# Designing a minibinder against RecX

The target is the regulatory protein RecX from Enterobacteriaceae.

Target sequence: MPAVPQKVMGPARIRQELNQKGISREATEKAMRECDIDWCALARDQATRKYGEPLPTVFSEKVKIQRFLLYRGYLMEDIQDIWRNFAD

Starting binder sequence: EDELVKEAKELESEIESSGISGPMARFLKALLRAAVREVIEKALGEGEGEEEEEEEVEELVKKAQKLSKGVRQELRSIIREIRKLLRDLMPPD

Co-folded model of the target and the binder:
Amino acid sequence: MPAVPQKVMGPARIRQELNQKGISREATEKAMRECDIDWCALARDQATRKYGEPLPTVFSEKVKIQRFLLYRGYLMEDIQDIWRNFAD
Amino acid sequence: EDELVKEAKELESEIESSGISGPMARFLKALLRAAVREVIEKALGEGEGEEEEEEEVEELVKKAQKLSKGVRQELRSIIREIRKLLRDLMPPD
């Protein structure tokens, strides 16, 4: 039970859904600033849940993972960093 | 008056007991606070600081009553939408 996977949407999709539900962008952005969510860490967790650990480093697999995370609403600036210990 | 506060407190309790991730729970609570503050500030802050003091008491009462009704409806809508988002974020089991 404690190991139930959680689906976590990224910031772009959350912004879109809140705007469609009538919550102002200003309130959404204020909440985003106040809670200090580590979107890179969440994106990495979502990727590892779907594709396994360690994440693939082959270019074609990286592109697939990036498209998956973009669909979930993560930003490329956060996505690119989920391989940080490989790129550095 | 207290009914809206009660509803907001219930939503906060629901968020805390929902089982969503800690950062997301903090986000939803921050979102609730920011959205509520924005509505209240818009209703009160936009009209405050003006120098219209004639007939001000009667105008203020009318303004407050109309804004209070609209403010209440808007606040209930915000609480409802955040509760729906919370339910969408909860993992299905």
């Amino acid at each position: 039970m404690p190991a139930v996977p959680q689906k976590v949407m990224g910031p772009a999709r959350i912004r879109q859904e809140l705007n469609q539900k009538g919550i102002s962008r200003e309130a959404t952005e204020k909440a985003m600033r106040e809670c200090d969510i580590d979107w890179c860490a969440l994106a990495r967790d979502q990727a590892t849940r779907k594709y396994g650990e360690p994440l693939p480093t082959v270019f074609s697999e990286k592109v697939k993972i990036q498209r998956f995370l973009l669909y979930r609403g993560y930003l490329m600036e956060d996505i690119q960093d989920i391989w940080r210990n490989f790129a550095d | 008056e207290d009914e809206l506060v009660k509803e907001a407190k219930e939503l906060e309790s629901e968020i805390e007991s929902s089982g969503i991730s800690g950062p997301m729970a903090r986000f939803l609570k921050a979102l609730l606070r920011a959205a509520v503050r924005e509505v209240i500030e818009k209703a009160l802050g936009e009209g405050e600081g003006e120098e219209e003091e004639e007939e001000e008491v009667e105008e203020l009462v009318k303004k407050a009553q109309k804004l209070s009704k609209g403010v209440r409806q808007e606040l209930r809508s915000i609480i409802r939408e955040i509760r729906k988002l919370l339910r969408d974020l909860m993992p299905p089991d």

Every structure and every effect on binding described here came from computation, not experiment.

## 1. F27→N + E38→D + L85→I + D93→N

In the binder's second helix, F27 packed against target I14, A31, M32, C35 and I37, while E38 hydrogen-bonded to target S24. L85, in the fourth helix, touched target L18, and terminal D93 had no steady partner.

These mutations were predicted to weaken binding greatly, and the starting design remained the running best. No reliable pose emerged. Placing a small polar amide in a hydrophobic patch was the likeliest cause, although F27→N was not tested alone.

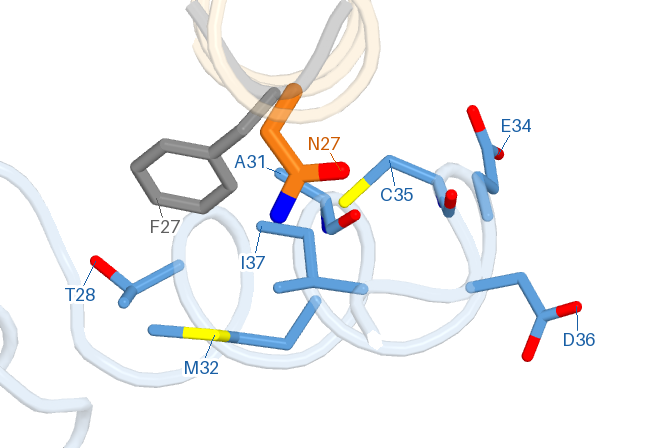
Binder F27→N, overlaid on the earlier pose near target A31, M32, C35 and I37, with the old side chain gray, the new orange and target residues blue. The close-ups each come from a single predicted structure, whose polar contacts are dashed; a bond that most other predictions lack is treated as absent in the text.

## 2. F27→L + A35→L + R37→P

All three sites lay in helix 2. F27 covered its hydrophobic patch, A35 grazed target A27, and R37 sat near the like-charged target K30.

The calculation disfavored this design. L27 lost target I37, L35 packed against target I23 and A27, and P37 made no steady contact. Leucine may have covered the patch less well, and proline may have disturbed the helix.

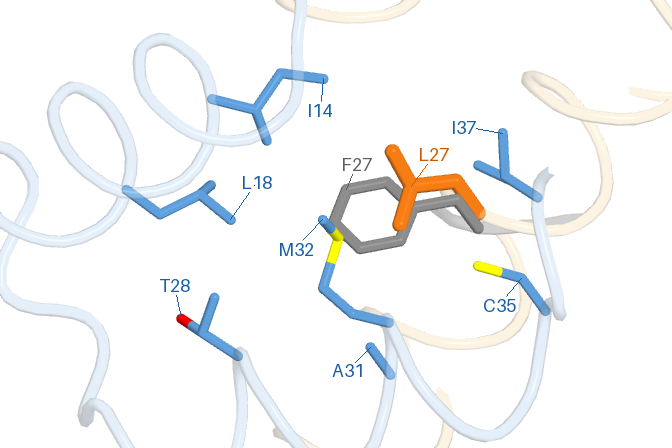
Binder F27→L among target I14, A31, M32, C35 and I37.

## 3. E50→K + E81→Q + D88→M

Loop residue E50 made no steady contact. In helix 4, E81 formed a salt bridge with target K21, and D88 lay near the acidic target E17.

This design was expected to be a stronger binder and became the running best. Q81 still packed against K21 without the salt bridge, and M88 lay against target M9 and E17. Trading charge repulsion for packing plausibly helped.

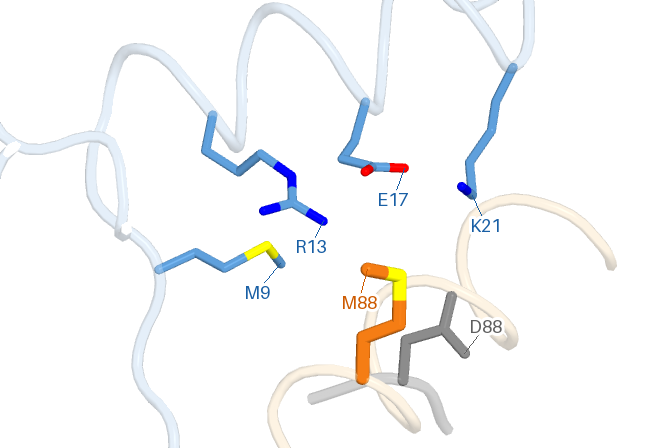
Binder D88→M beside target M9 and E17.

## 4. A30→R + L31→N + L89→F

Binder A30 touched target A31, binder L31 packed against target L18, A27 and A31, and binder L89 met target M9.

The set was strongly disfavored and was dropped. Its pose was too uncertain to assign contacts. A long charged residue and an amide probably suited this close, nonpolar surface poorly, though F89 could also have contributed.

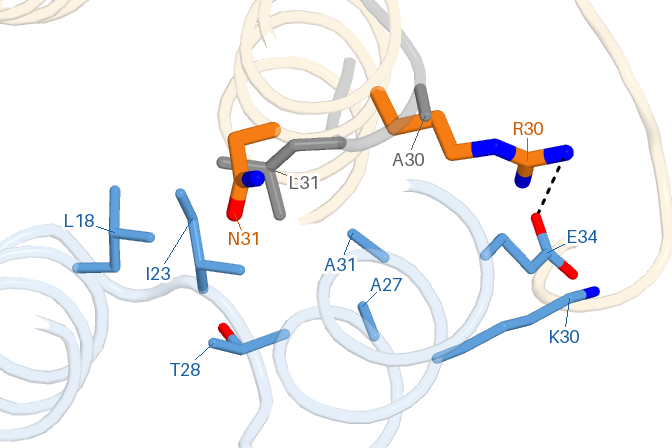
Binder L31→N + A30→R near target L18, A27 and A31.

## 5. P23→V + A35→V + I78→N

Early in helix 2, P23 only brushed target C35 and I37. A35 grazed target I23 and A27, and I78 in helix 4 packed against I23.

These mutations were predicted to strengthen binding and were carried forward. V23 packed against target I37 and L42, while V35 and N78 both met I23. The valines may have improved hydrophobic coverage at both ends of the helix.

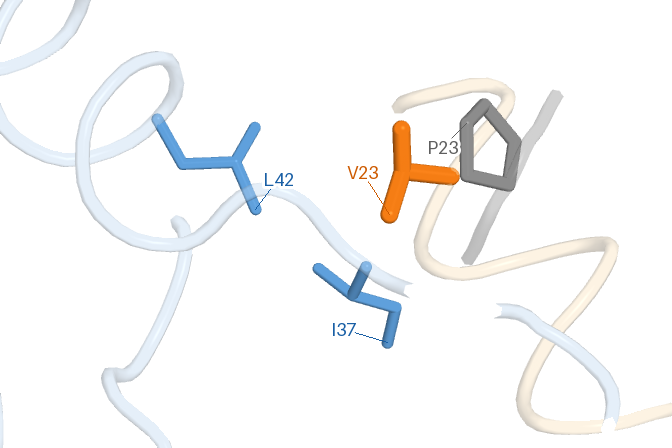
Binder P23→V beside target I37 and L42.

## 6. S17→N + M24→E + G47→K

Binder M24 packed against target V8 and I14. Neither S17 in helix 1 nor loop residue G47 had a steady partner.

Predicted binding was essentially unchanged, so the running best stood. E24 kept V8 but lost I14, suggesting that this methionine was dispensable.

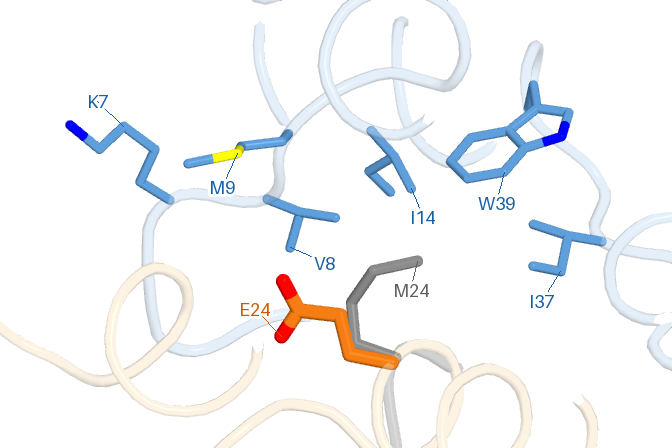
Binder M24→E near target V8 and I14.

## 7. F27→M + A34→V + N78→R

Binder F27 now also reached target L18. A34 rested on target A27 and K30, and N78 on target I23.

A much weaker binder was expected, and the design was discarded. M27 lost target L18, A31 and M32, V34 added A31, and R78 only skimmed G22 and I23. A flexible chain probably could not replace the broad ring, although the bulkier V34 may also have shifted the helix.

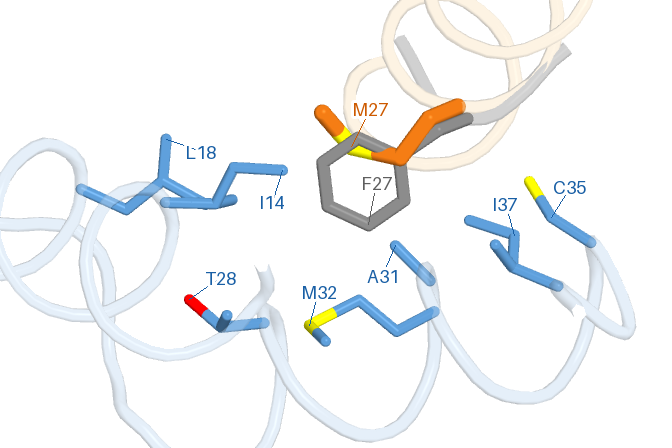
Binder F27→M among target I14, L18, A31, M32, C35 and I37.

## 8. L85→F + P91→E

Binder L85 packed against target L18 and K21, while P91, in the tail, had no steady contact.

The calculation favored the pair, which became part of the running best. F85 kept both partners and added target M9, I14 and E17, whereas E91 only grazed K7. The likely gain came from the ring spanning hydrophobic residues and the aliphatic stems of charged ones.

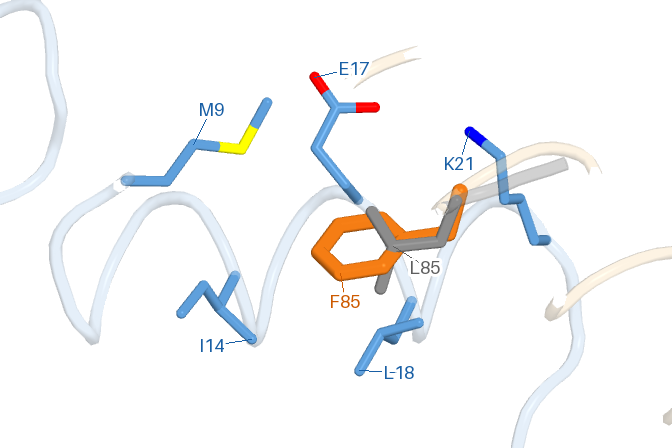
Binder L85→F among target M9, I14, E17, L18 and K21.

## 9. R26→I + A30→V + R37→V

In helix 2, R26 hydrogen-bonded to the backbone of target C35, A30 touched target A31, and R37 brushed target K30.

The calculation showed no clear preference, and none was kept. V30 added target E34 and C35, but the hydrogen bond from position 26 and the salt bridge from binder R33 to E34 disappeared. Gains and losses may have cancelled.

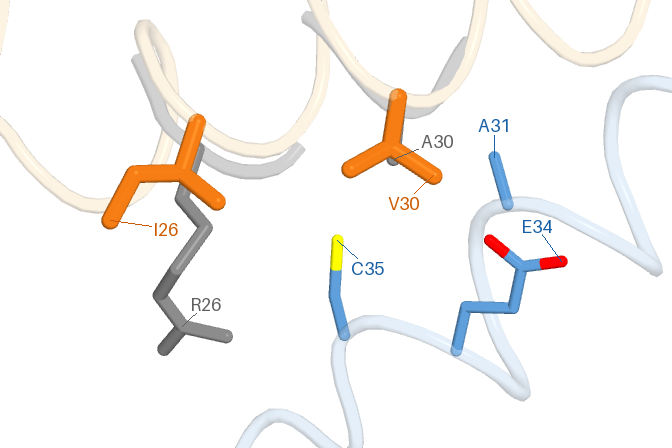
Binder A30→V + R26→I beside target A31, E34 and C35.

## 10. V23→M + E91→D

Binder V23 packed against target I37 and L42, and E91 lay lightly against target K7.

The pair was predicted to weaken binding and was set aside. M23 lost L42, binder F85 lost target M9, and D91 still grazed K7. Compact valine perhaps fitted this site better than methionine.

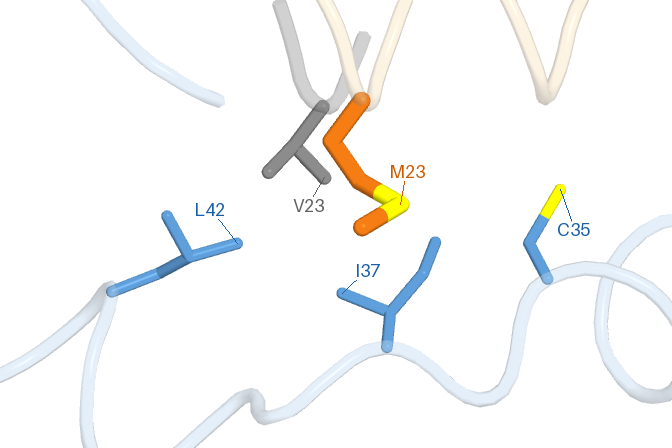
Binder V23→M near target I37 and L42.

## 11. R33→F + L89→Q

Binder R33 formed a salt bridge with target E34, and L89 packed against target M9.

Expected binding stayed about level, leaving the running best in place. F33 found no steady partner, while Q89 still met M9. The salt bridge apparently contributed little, perhaps because water competed for its charges.

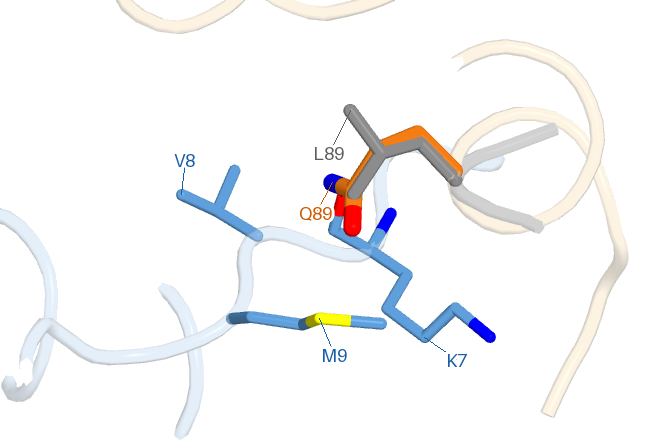
Binder L89→Q beside target M9.

## 12. G19→N + N78→R

Binder loop residue G19 brushed target Q6, and N78 packed against target I23.

The pair was neither favored nor disfavored and was not retained. N19 lost its contact, and R78 skimmed target G22 and I23, while binder Q81 gained a hydrogen bond to the K21 backbone. With R78 tolerated here, design 7's decline more likely arose at position 27 or 34.

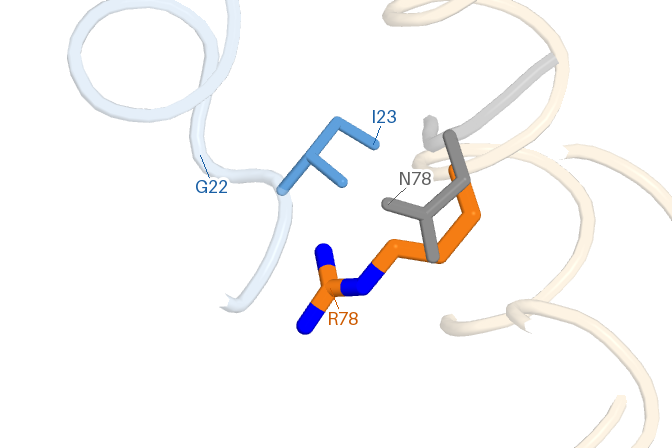
Binder N78→R near target G22 and I23.

## 13. R26→Y + L31→V + E38→L

Binder R26 bonded to the target C35 backbone, and L31 touched target L18, A27 and A31. E38 hydrogen-bonded to target S24 but lay near the like-charged E26.

Little change in binding was predicted, and the running best stayed. Y26 packed against C35, V31 kept only A31, and L38 met target E26, A27 and K30. New packing may have offset the lost contacts.

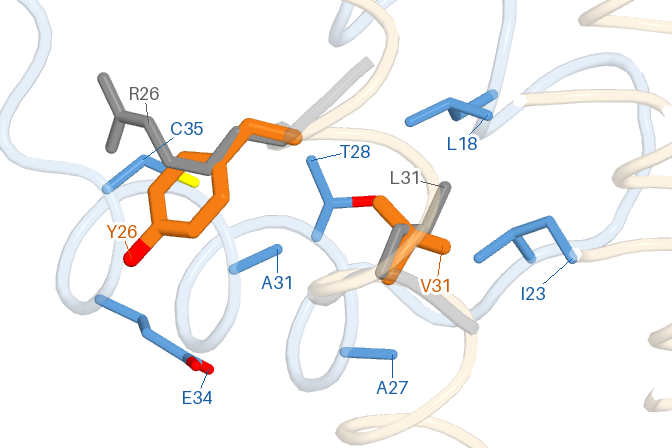
Binder L31→V + R26→Y near target L18, A27, A31 and C35.

## 14. S21→L + R33→K + V35→N + M88→E

Binder loop residue S21 grazed target Q6 and V8, R33 paired with target E34, and V35 brushed target I23 and A27. M88 packed against target M9 and E17, with a backbone hydrogen bond to K7.

The design was expected to bind about as well as the running best, which it did not replace. L21 reached target L42, K33 lost the salt bridge, and N35 remained marginal. E88 approached target E17 but paired with K21, possibly compensating for the repulsion.

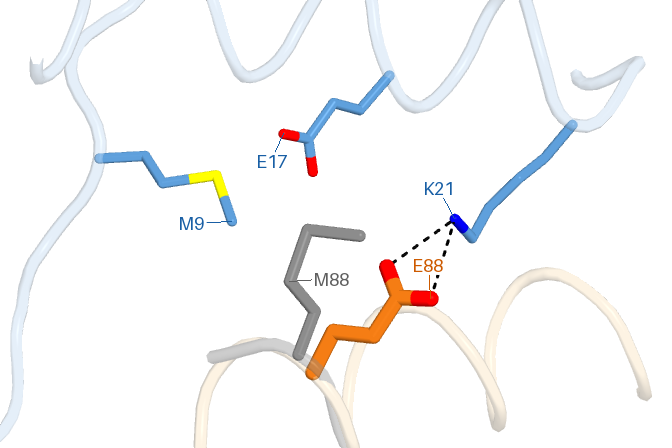
Binder M88→E near target M9, E17 and K21.

## 15. M24→F + R26→Y + R33→L + E38→P

In helix 2, M24 touched target V8 and I14, while R26, R33 and E38 made polar contacts with target C35, E34 and S24, respectively.

This combination was disfavored and abandoned. F24 kept both partners and Y26 packed against C35, but L33 and P38 had no steady contacts. Proline may have distorted the helix, or losing three polar contacts together may have cost too much.

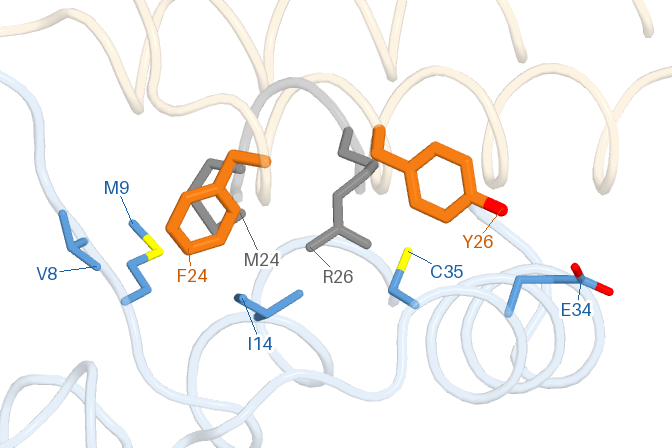
Binder M24→F + R26→Y near target V8, I14 and C35.

## 16. E7→Q + S21→L + M24→E + Q65→V

Binder E7 in helix 1 and Q65 in helix 3 had no steady partners. S21 grazed target Q6 and V8, and M24 packed against target V8 and I14.

These mutations were predicted to strengthen binding, giving a new running best. L21 only brushed target V8 and L42, E24 skimmed K7, V8 and M9, and Q7 and V65 stayed off the interface. The contacts did not explain the gain, and both L21 and E24 had appeared earlier in neutral designs.

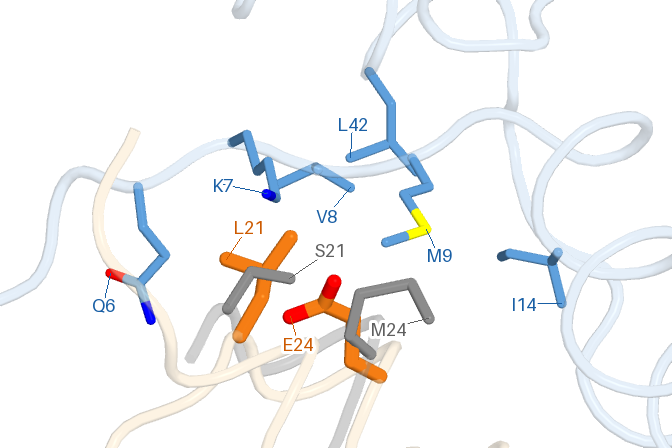
Binder M24→E + S21→L near target K7, V8, M9 and L42.

## What RecX wants from a binder

Design 16 was the best overall, combining the mutations of designs 3, 5, 8 and 16. It had a confidently modelled interface and was expected to bind far more strongly than the start.

Final binder sequence: EDELVKQAKELESEIESSGILGVEARFLKALLRAVVREVIEKALGEGEGKEEEEEEVEELVKKAVKLSKGVRQELRSNIRQIRKFLRMLMEPD

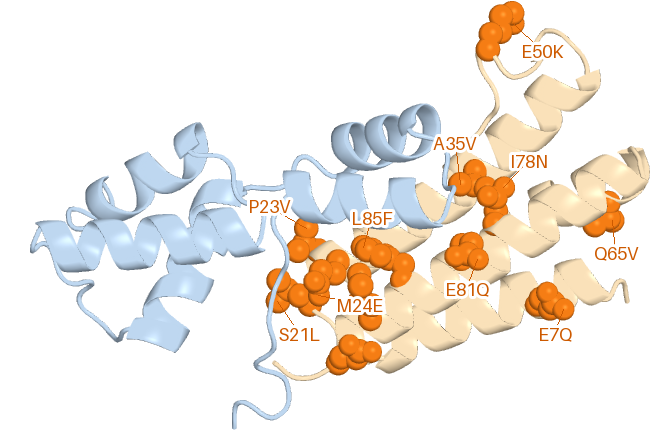
The final complex, with the target pale blue, the binder pale orange and side chains that differ from the start as orange spheres.

The predictions favored a largely hydrophobic interface carried by binder helices 2 and 4, with two aromatic anchors: F27 against target I14, L18, A31, M32 and C35, and F85 against target I14, E17, L18 and K21. Around them, the calculation favored compact valine at binder position 23, facing target I37, and accepted small or aliphatic residues at 30 and 31, facing target A31. Alanine at 34 and methionine at 88 were retained, although glutamate was tolerated at 88.

Binder positions 24, 26, 33, 78 and 89 accepted varied chemistry, and no single salt bridge appeared essential. The predictions argued against replacing F27, putting proline at 37 or 38, using methionine at 23, or combining arginine at 30 with asparagine at 31. Because mutations always came in groups, these preferences remained inferences.